# Antibody Fv variants against a rod shape-determining protein

The target was a rod shape-determining protein from uncultured Oscillibacter sp., possibly a single domain of it.

Target sequence: MVQRVRPGMRDAFYEGGRPLLEEWSRTFAPAEITVRCLKTGKQVREKSLVAAQIRAEDGMMERCLAAGEAARAYEDVSGAVVFSPLREGQVACYGGARFLFKALLRQMGPLLPKPLVCVRVQDRTTQVEEIAMTDALLQAGARKVLLYRGSLSGALDRVAERKELRNAVVVHIEPGM

Starting Fv, numbered sequentially along each chain: VH: QVQLVQSGAEVKKPGSSVKVSCKASGGSLSSFRLSWVRQAPGQGLEWMGWIRARYGRTNYAQKFQGRVIITADESSNTAYMELNSLKSEDTAVYYCAKQPKGELSDNGKIGGRWLEIWGQGTMVTVSS VL: DIVLTQTPLSLPVSLGDQASISCRSSQSPDSPFVDSYPHWYLQKPGQSPKLLIYKISNRASGVPDRFSGSGSGTDFTLKISRVEAEDLGVYFCSQSDFLSRFTFGAGTKLELK

A model of the two together, with the target as the first chain:
Amino acid sequence: MVQRVRPGMRDAFYEGGRPLLEEWSRTFAPAEITVRCLKTGKQVREKSLVAAQIRAEDGMMERCLAAGEAARAYEDVSGAVVFSPLREGQVACYGGARFLFKALLRQMGPLLPKPLVCVRVQDRTTQVEEIAMTDALLQAGARKVLLYRGSLSGALDRVAERKELRNAVVVHIEPGM
Amino acid sequence: QVQLVQSGAEVKKPGSSVKVSCKASGGSLSSFRLSWVRQAPGQGLEWMGWIRARYGRTNYAQKFQGRVIITADESSNTAYMELNSLKSEDTAVYYCAKQPKGELSDNGKIGGRWLEIWGQGTMVTVSS
Amino acid sequence: DIVLTQTPLSLPVSLGDQASISCRSSQSPDSPFVDSYPHWYLQKPGQSPKLLIYKISNRASGVPDRFSGSGSGTDFTLKISRVEAEDLGVYFCSQSDFLSRFTFGAGTKLELK
């Protein structure tokens, strides 16, 4: 695989020798995210993609511009990059993940009061990864986050109050590249 | 500056296929989105699809979905448009055209959605 | 799908006349992601189309200042202040969506009376 160097792109986005190719590769076949409301059965499905504006002087992310398939519109735009904020179902870029989750929750329509958000985690998920996921979802608009293993119904029976189920959503994140 | 040079005119029978080439010079084919546009005699312009070779992606107009295949060979810096199951109404001049890199405006919107550089065109005639 | 309606389809002129070509879009060019404002191409007889005006009013490189574009909403206009022989040909407006899928107007043939 020939590594690609883009003329005019700031190395700061890929500081420390992190290859642009790796980020580029994850946007070809990004994971998918599904959000489903337990009460209504309404479902939103989206690509795990974000477009972000990159500050010219240091290559840092200045703001997020678009989430999901719409982010692909920015692939050929100077000053913007497209990337996946999740890696193997976990938060890899906190600001991007928060933006993506917020966009998904908004697509579900009015979620008032703020929802209980349920996310299945893998047995190998670390405590640091759980904290990052929980905080990204809380900042994206969740009232409470339930990380679970095994069946959702079993987890809800143990810990969720009946009133929380009226406005609960389930987020499925496919483990990706 | 990028230049696009296309293959020569072709005469084809109905039911056959044609593959038109578009060679880029003065820049890498991988660095931009390339569209194919056709024009039947006396008619307007009709967008067929694009390829973004670096990302391995194509997008085809609904009318041509299933009949058109757009590819690129990075080693020869050449794109190809193949149109299958040819009919007489496919008689047209076929153009490749380069889209510029987009610009991010202050409000976060994208500019740069035009075709800035065109190949010379390839006449494909479909007749028995 | 975006539909671009050009008027007139044929515009006979004398050299030195002012010419005006209209393009109406079926959808507002404004979107949350893309400024999809129409662009203009000129195709001279026997030649490829060439970019003339981009983003409503910006002249492409080498385009004389007698060409101007304007418009707002769904209505856009290309004007030629003094038609010269080299301006004859077919003018196309074009617009794309946020995925760079292009639509062209039917064309306006600028021709001598």

All structures and effects reported here are predictions from a structural model, plausible but not verified by measurement.

## The heavy-chain loops and neighbouring CDR-L3

The first mutant combined VH p.Leu29Ile, p.Arg52Leu and p.Ile110Leu, and was predicted to be neutral relative to the starting design, which remained the reference (the best design so far). VH residue 29 made no persistent contact in either form, and VH Leu110 lay against target Ala73, Tyr74 and Val77 as isoleucine had. VH Leu52 still touched target Asp76 but could not keep the arginine's salt bridge.

Elsewhere, VH Arg113 formed a salt bridge to that aspartate and VH Arg33 hydrogen-bonded to the backbone of target Arg72, while VH Gly108 lost its backbone hydrogen bond to target Tyr74. One arginine may have compensated for the other.

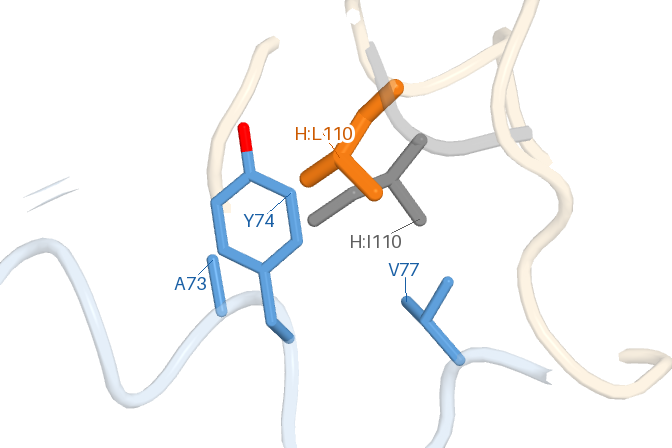
VH p.Ile110Leu beside target Ala73, Tyr74 and Val77, with the old side chain in gray, the new one in orange and target residues in blue. The close-ups each come from a single predicted structure, whose polar contacts are dashed; only those that persist from model to model count as bonds in the text.

VL p.Leu99Tyr left the modelled likelihood of binding about the same and was not retained. The leucine, in CDR-L3, had no lasting contact, and the tyrosine only grazed target Ala70. Its neighbour VL Phe98 gained packing on target Tyr74, without an evident net benefit.

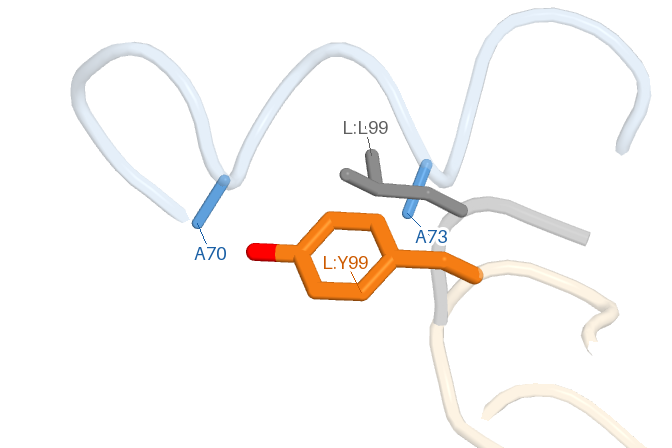
VL p.Leu99Tyr with target Ala70 and Ala73.

VH p.Asn107Phe was predicted to be neutral, and the reference stood. Both side chains made only marginal contact with target Arg63. An aromatic ring can stack against arginine, but this CDR-H3 position apparently offered little opportunity to do so.

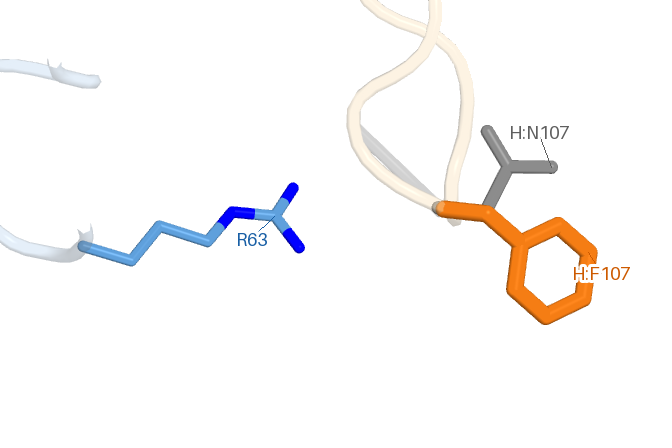
VH p.Asn107Phe near target Arg63.

## CDR-H2 and the centre of CDR-H3

The VH p.Arg57Ile mutant was expected to be a weaker binder and was discarded. VH Arg57 had formed a salt bridge with target Glu75 and rested against target Arg72, despite their like charges. Isoleucine, shorter and uncharged, merely brushed Glu75, and the bridge from VH Arg52 to target Asp76 also disappeared. The arginine's reach and charge pairing thus seemed to outweigh any repulsion from Arg72.

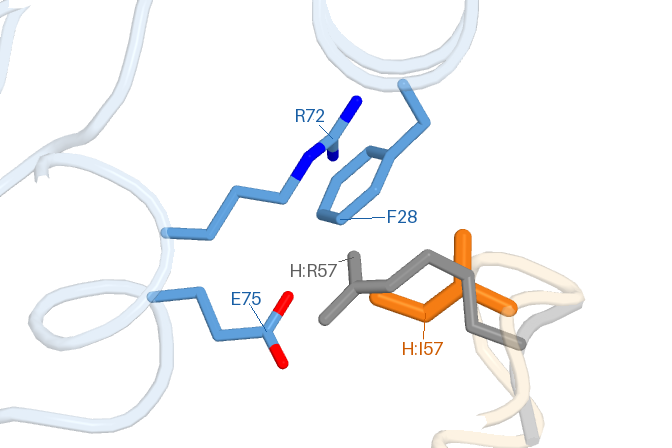
VH p.Arg57Ile with target Phe28, Arg72 and Glu75.

With VH p.Arg54Lys, p.Gly56Glu and p.Leu104Gly, the Fv was much less likely to bind, by the model, and the reference was kept. The mutant could not be placed reliably on the target. VH Arg54 and Gly56 had made no persistent contacts, whereas VH Leu104 had nestled among target Gln53, Leu65, Tyr74 and Val77.

Removing that side chain from a largely hydrophobic patch was the most obvious explanation. However, the replacements were not separated, and the glutamate could also have distorted CDR-H2.

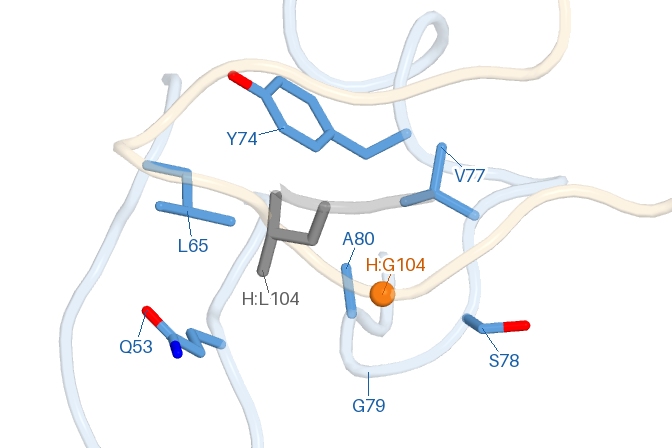
VH p.Leu104Gly overlaid on the reference pose, with target Gln53, Leu65, Tyr74, Val77, Ser78, Gly79 and Ala80.

The combination of VH p.Arg52Leu, p.Ala53Ser and p.Asn107Asp was predicted to be beneficial and became the reference. VH Leu52 gave up the salt bridge to target Asp76 but packed against both Glu75 and Asp76. As in the first mutant, VH Arg113 took up a bridge to Asp76, and here VL Leu99 also settled against target Ala73.

VH residue 53 stayed out of regular contact. VH Asp107 only skimmed target Arg63, although its negative charge might have suited that neighbour. Because VH Leu52 had already appeared in a neutral mutant, and none of these replacements was tested alone, the gain could not be assigned to any one of them.

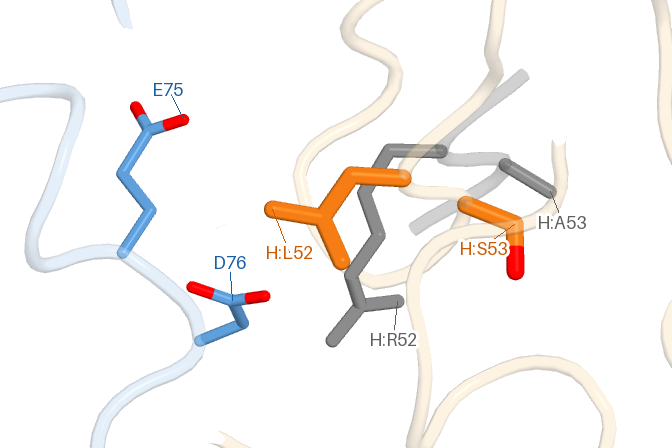
VH p.Arg52Leu and p.Ala53Ser with target Glu75 and Asp76.

## Around target Ala73 to Val77

VH p.Arg33Glu, p.Leu52Gln and p.Arg57Leu were together predicted to be strongly deleterious and were not carried forward. No dependable binding pose emerged. In the reference, VH Arg33 paired with target Asp76, VH Arg57 paired with Glu75, and VH Leu52 lay against both acids. The mutant removed these positive charges and put a carboxylate where Asp76 had found a partner, which probably turned attraction into repulsion.

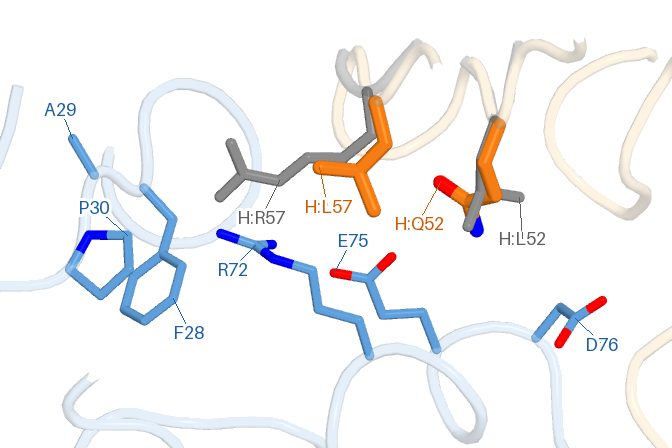
VH p.Arg57Leu and p.Leu52Gln overlaid on the reference pose, with target Phe28, Ala29, Pro30, Arg72, Glu75 and Asp76.

A mutant carrying VH p.Arg33Trp, p.Leu52Asn and p.Ile110Trp was expected to be a far weaker binder, so the reference was unchanged. The model found no convincing way to dock it. Tryptophan could not reproduce the salt bridge from VH Arg33 to target Asp76, and asparagine offered less nonpolar surface than VH Leu52. The other tryptophan may have been too bulky for the place VH Ile110 occupied against target Ala73, Tyr74 and Val77. Any of these could have contributed.

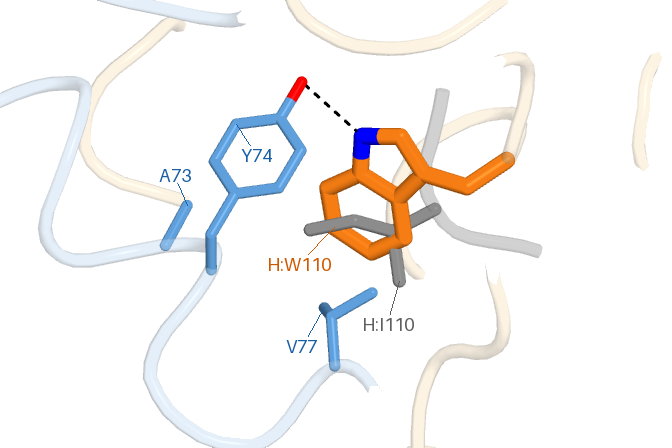
VH p.Ile110Trp with target Ala73, Tyr74 and Val77.

VL p.Leu99Tyr, now applied to the updated reference, made the Fv more likely to bind, by the model, and was adopted. The leucine's packing on target Ala73 gave way to a glancing tyrosine contact with Ala70. VL Phe98 again gained target Tyr74, and VH Arg57 added a salt bridge to target Glu69, while VL Phe33 lost its packing on target Ala66 and Ala70.

The tyrosine's own contact did not explain the benefit. Since the same replacement had been neutral earlier, its effect appeared to be indirect and dependent on the heavy-chain background.

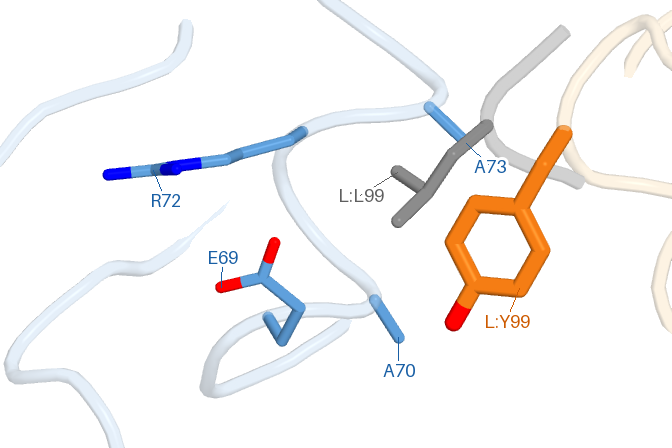
VL p.Leu99Tyr with target Glu69, Ala70, Arg72 and Ala73.

The model rated VH p.Leu52Tyr, p.Asp106Glu and p.Arg113Tyr as jointly deleterious, and they were dropped. VH Arg113 had bridged to target Asp76 and hydrogen-bonded to the Ala73 backbone, whereas tyrosine made only slight contact with Ala73 and Val77. At VH position 52, packing shifted from target Glu75 to Asp76. VH Glu106 preserved the backbone hydrogen bond to target Arg63.

The salt bridges from VH Arg33 to target Asp76 and from VH Arg57 to target Glu69 were also lost. VH Lys101 gained one to Asp76, but apparently could not make up for the missing arginine contacts.

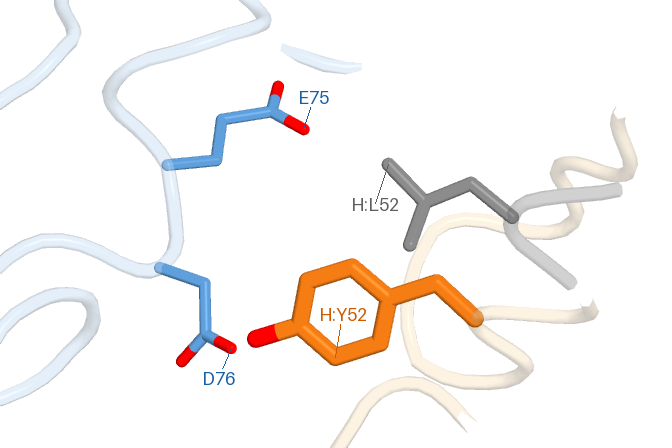
VH p.Leu52Tyr with target Glu75 and Asp76.

VH p.Lys101Asn lowered the modelled likelihood of binding and was rejected. The lysine had lain along target Asp76 and Ser78, which the shorter asparagine scarcely reached. Both the lost length and the loss of positive charge near an acidic residue could have mattered.

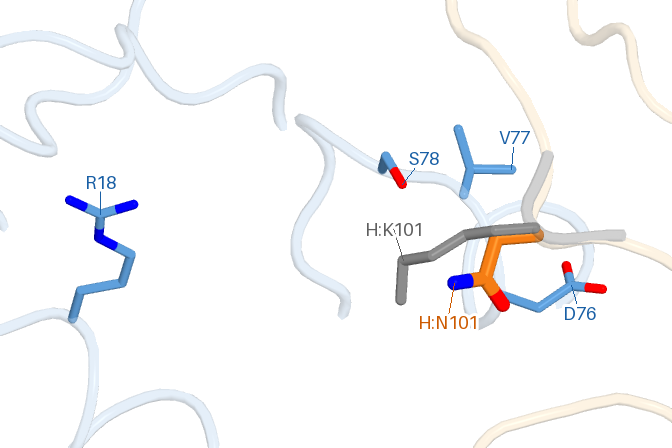
VH p.Lys101Asn with target Arg18, Asp76, Val77 and Ser78.

## CDR-H3 and the flanking loops

The mutant with VH p.Gln99Ile, VH p.Ile110Leu and VL p.Ser31Asn was expected to be a stronger binder and became the reference. VH Ile99 lost the glutamine's faint contact with target Asp76, and VL residue 31 had no regular contact before or after. VH Leu110 kept target Tyr74 and Val77 but no longer packed on Ala73.

The gains lay elsewhere. VH Arg33 hydrogen-bonded to the target Ala73 backbone and packed on Asp76, and VH Asp107 made a backbone hydrogen bond to target Arg63. Meanwhile, VH Lys101 stopped packing on target Ser78, and the salt bridges from VH Arg54 to target Glu22 and from VH Arg57 to target Glu69 disappeared. Better seating of VH Arg33 may have outweighed these losses, but the responsible replacement was not isolated.

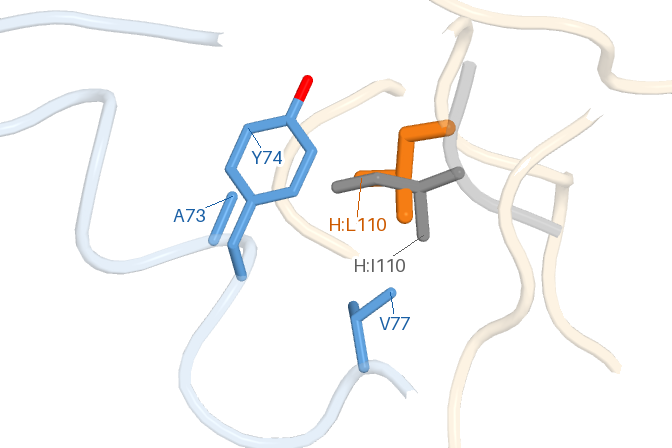
VH p.Ile110Leu with target Ala73, Tyr74 and Val77.

No appreciable change in binding was predicted for VH p.Arg54Phe, p.Glu103Phe and p.Asp107Glu, which were not kept. VH Phe54 packed on target Glu22 and Arg26 and made a backbone hydrogen bond to Arg26, which the arginine had only grazed. VH Phe103 lightly touched target Ser78 as well as the Val77 that glutamate had brushed, and VH Glu107 kept the backbone bond to target Arg63. The added contacts, probably peripheral, brought no net advantage.

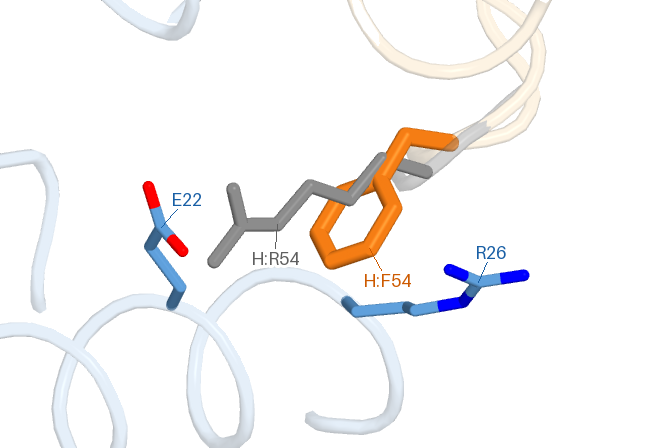
VH p.Arg54Phe with target Glu22 and Arg26.

VH p.Ile99Gln, VH p.Leu110Ile and VL p.Pro38Val yielded a mutant expected to be a weaker binder, leaving the reference in place. Neither VH residue 99 nor VL residue 38 contacted the target consistently in either form. VH Ile110 regained target Ala73, VH Lys101 regained Ser78, and hydrogen bonds returned from VH Asp106 to target Arg63 and from VH Arg113 to the Ala73 backbone.

However, VH Arg33 lost its bond to that backbone and its packing on target Asp76, and VH Tyr55 lost a hydrogen bond to the target Glu75 backbone. This fitted the idea that VH Ile99, Leu110 or both helped position Arg33, although removing the VL proline could also have altered loop shape.

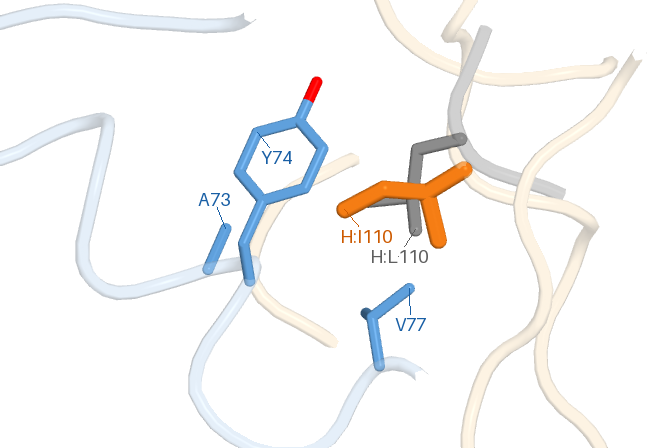
VH p.Leu110Ile with target Ala73, Tyr74 and Val77.

## The resulting interface

The best design carried VH p.Arg52Leu, p.Ala53Ser, p.Gln99Ile, p.Asn107Asp and p.Ile110Leu, with VL p.Ser31Asn and p.Leu99Tyr. By the model, it was far more likely to bind than the starting Fv, and its interface was predicted with confidence.

Final sequence: VH: QVQLVQSGAEVKKPGSSVKVSCKASGGSLSSFRLSWVRQAPGQGLEWMGWILSRYGRTNYAQKFQGRVIITADESSNTAYMELNSLKSEDTAVYYCAKIPKGELSDDGKLGGRWLEIWGQGTMVTVSS VL: DIVLTQTPLSLPVSLGDQASISCRSSQSPDNPFVDSYPHWYLQKPGQSPKLLIYKISNRASGVPDRFSGSGSGTDFTLKISRVEAEDLGVYFCSQSDFYSRFTFGAGTKLELK

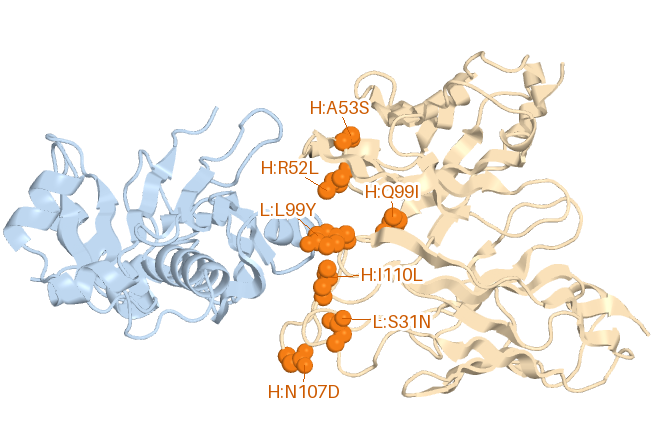
The whole final complex, with the target in pale blue, the Fv in pale orange and the side chains that differ from the start as orange spheres.

The predictions favored a binder centred on target Arg72 to Ser78, with long, positive side chains facing its acidic residues. VH Arg57 paired with Glu75, while VH Arg33 and Arg113 paired with Asp76, and lysine was preferred to asparagine at VH 101. Leucine sufficed at VH 52. The target backbone supplied further anchors, accepting hydrogen bonds from VH Arg33 and Tyr55 and pairing with the main chain of VH Gly102.

The adjoining nonpolar surface suited medium-sized aliphatic residues, with VH Leu104 against target Gln53, Leu65, Tyr74 and Val77, and VH Leu110 against the latter two. The ring of VL Phe98 covered target Ala70, Ala73 and Tyr74. VH 107, near target Arg63, tolerated varied side chains.

The clearest changes to avoid were the isolated losses of VH Arg57 and Lys101. Replacing VH Arg33 or Arg113, removing the side chain of VH Leu104, or putting tryptophan at VH 110 was also disfavored, though each was seen only in combination. Extra contacts alone did not reliably improve predicted binding.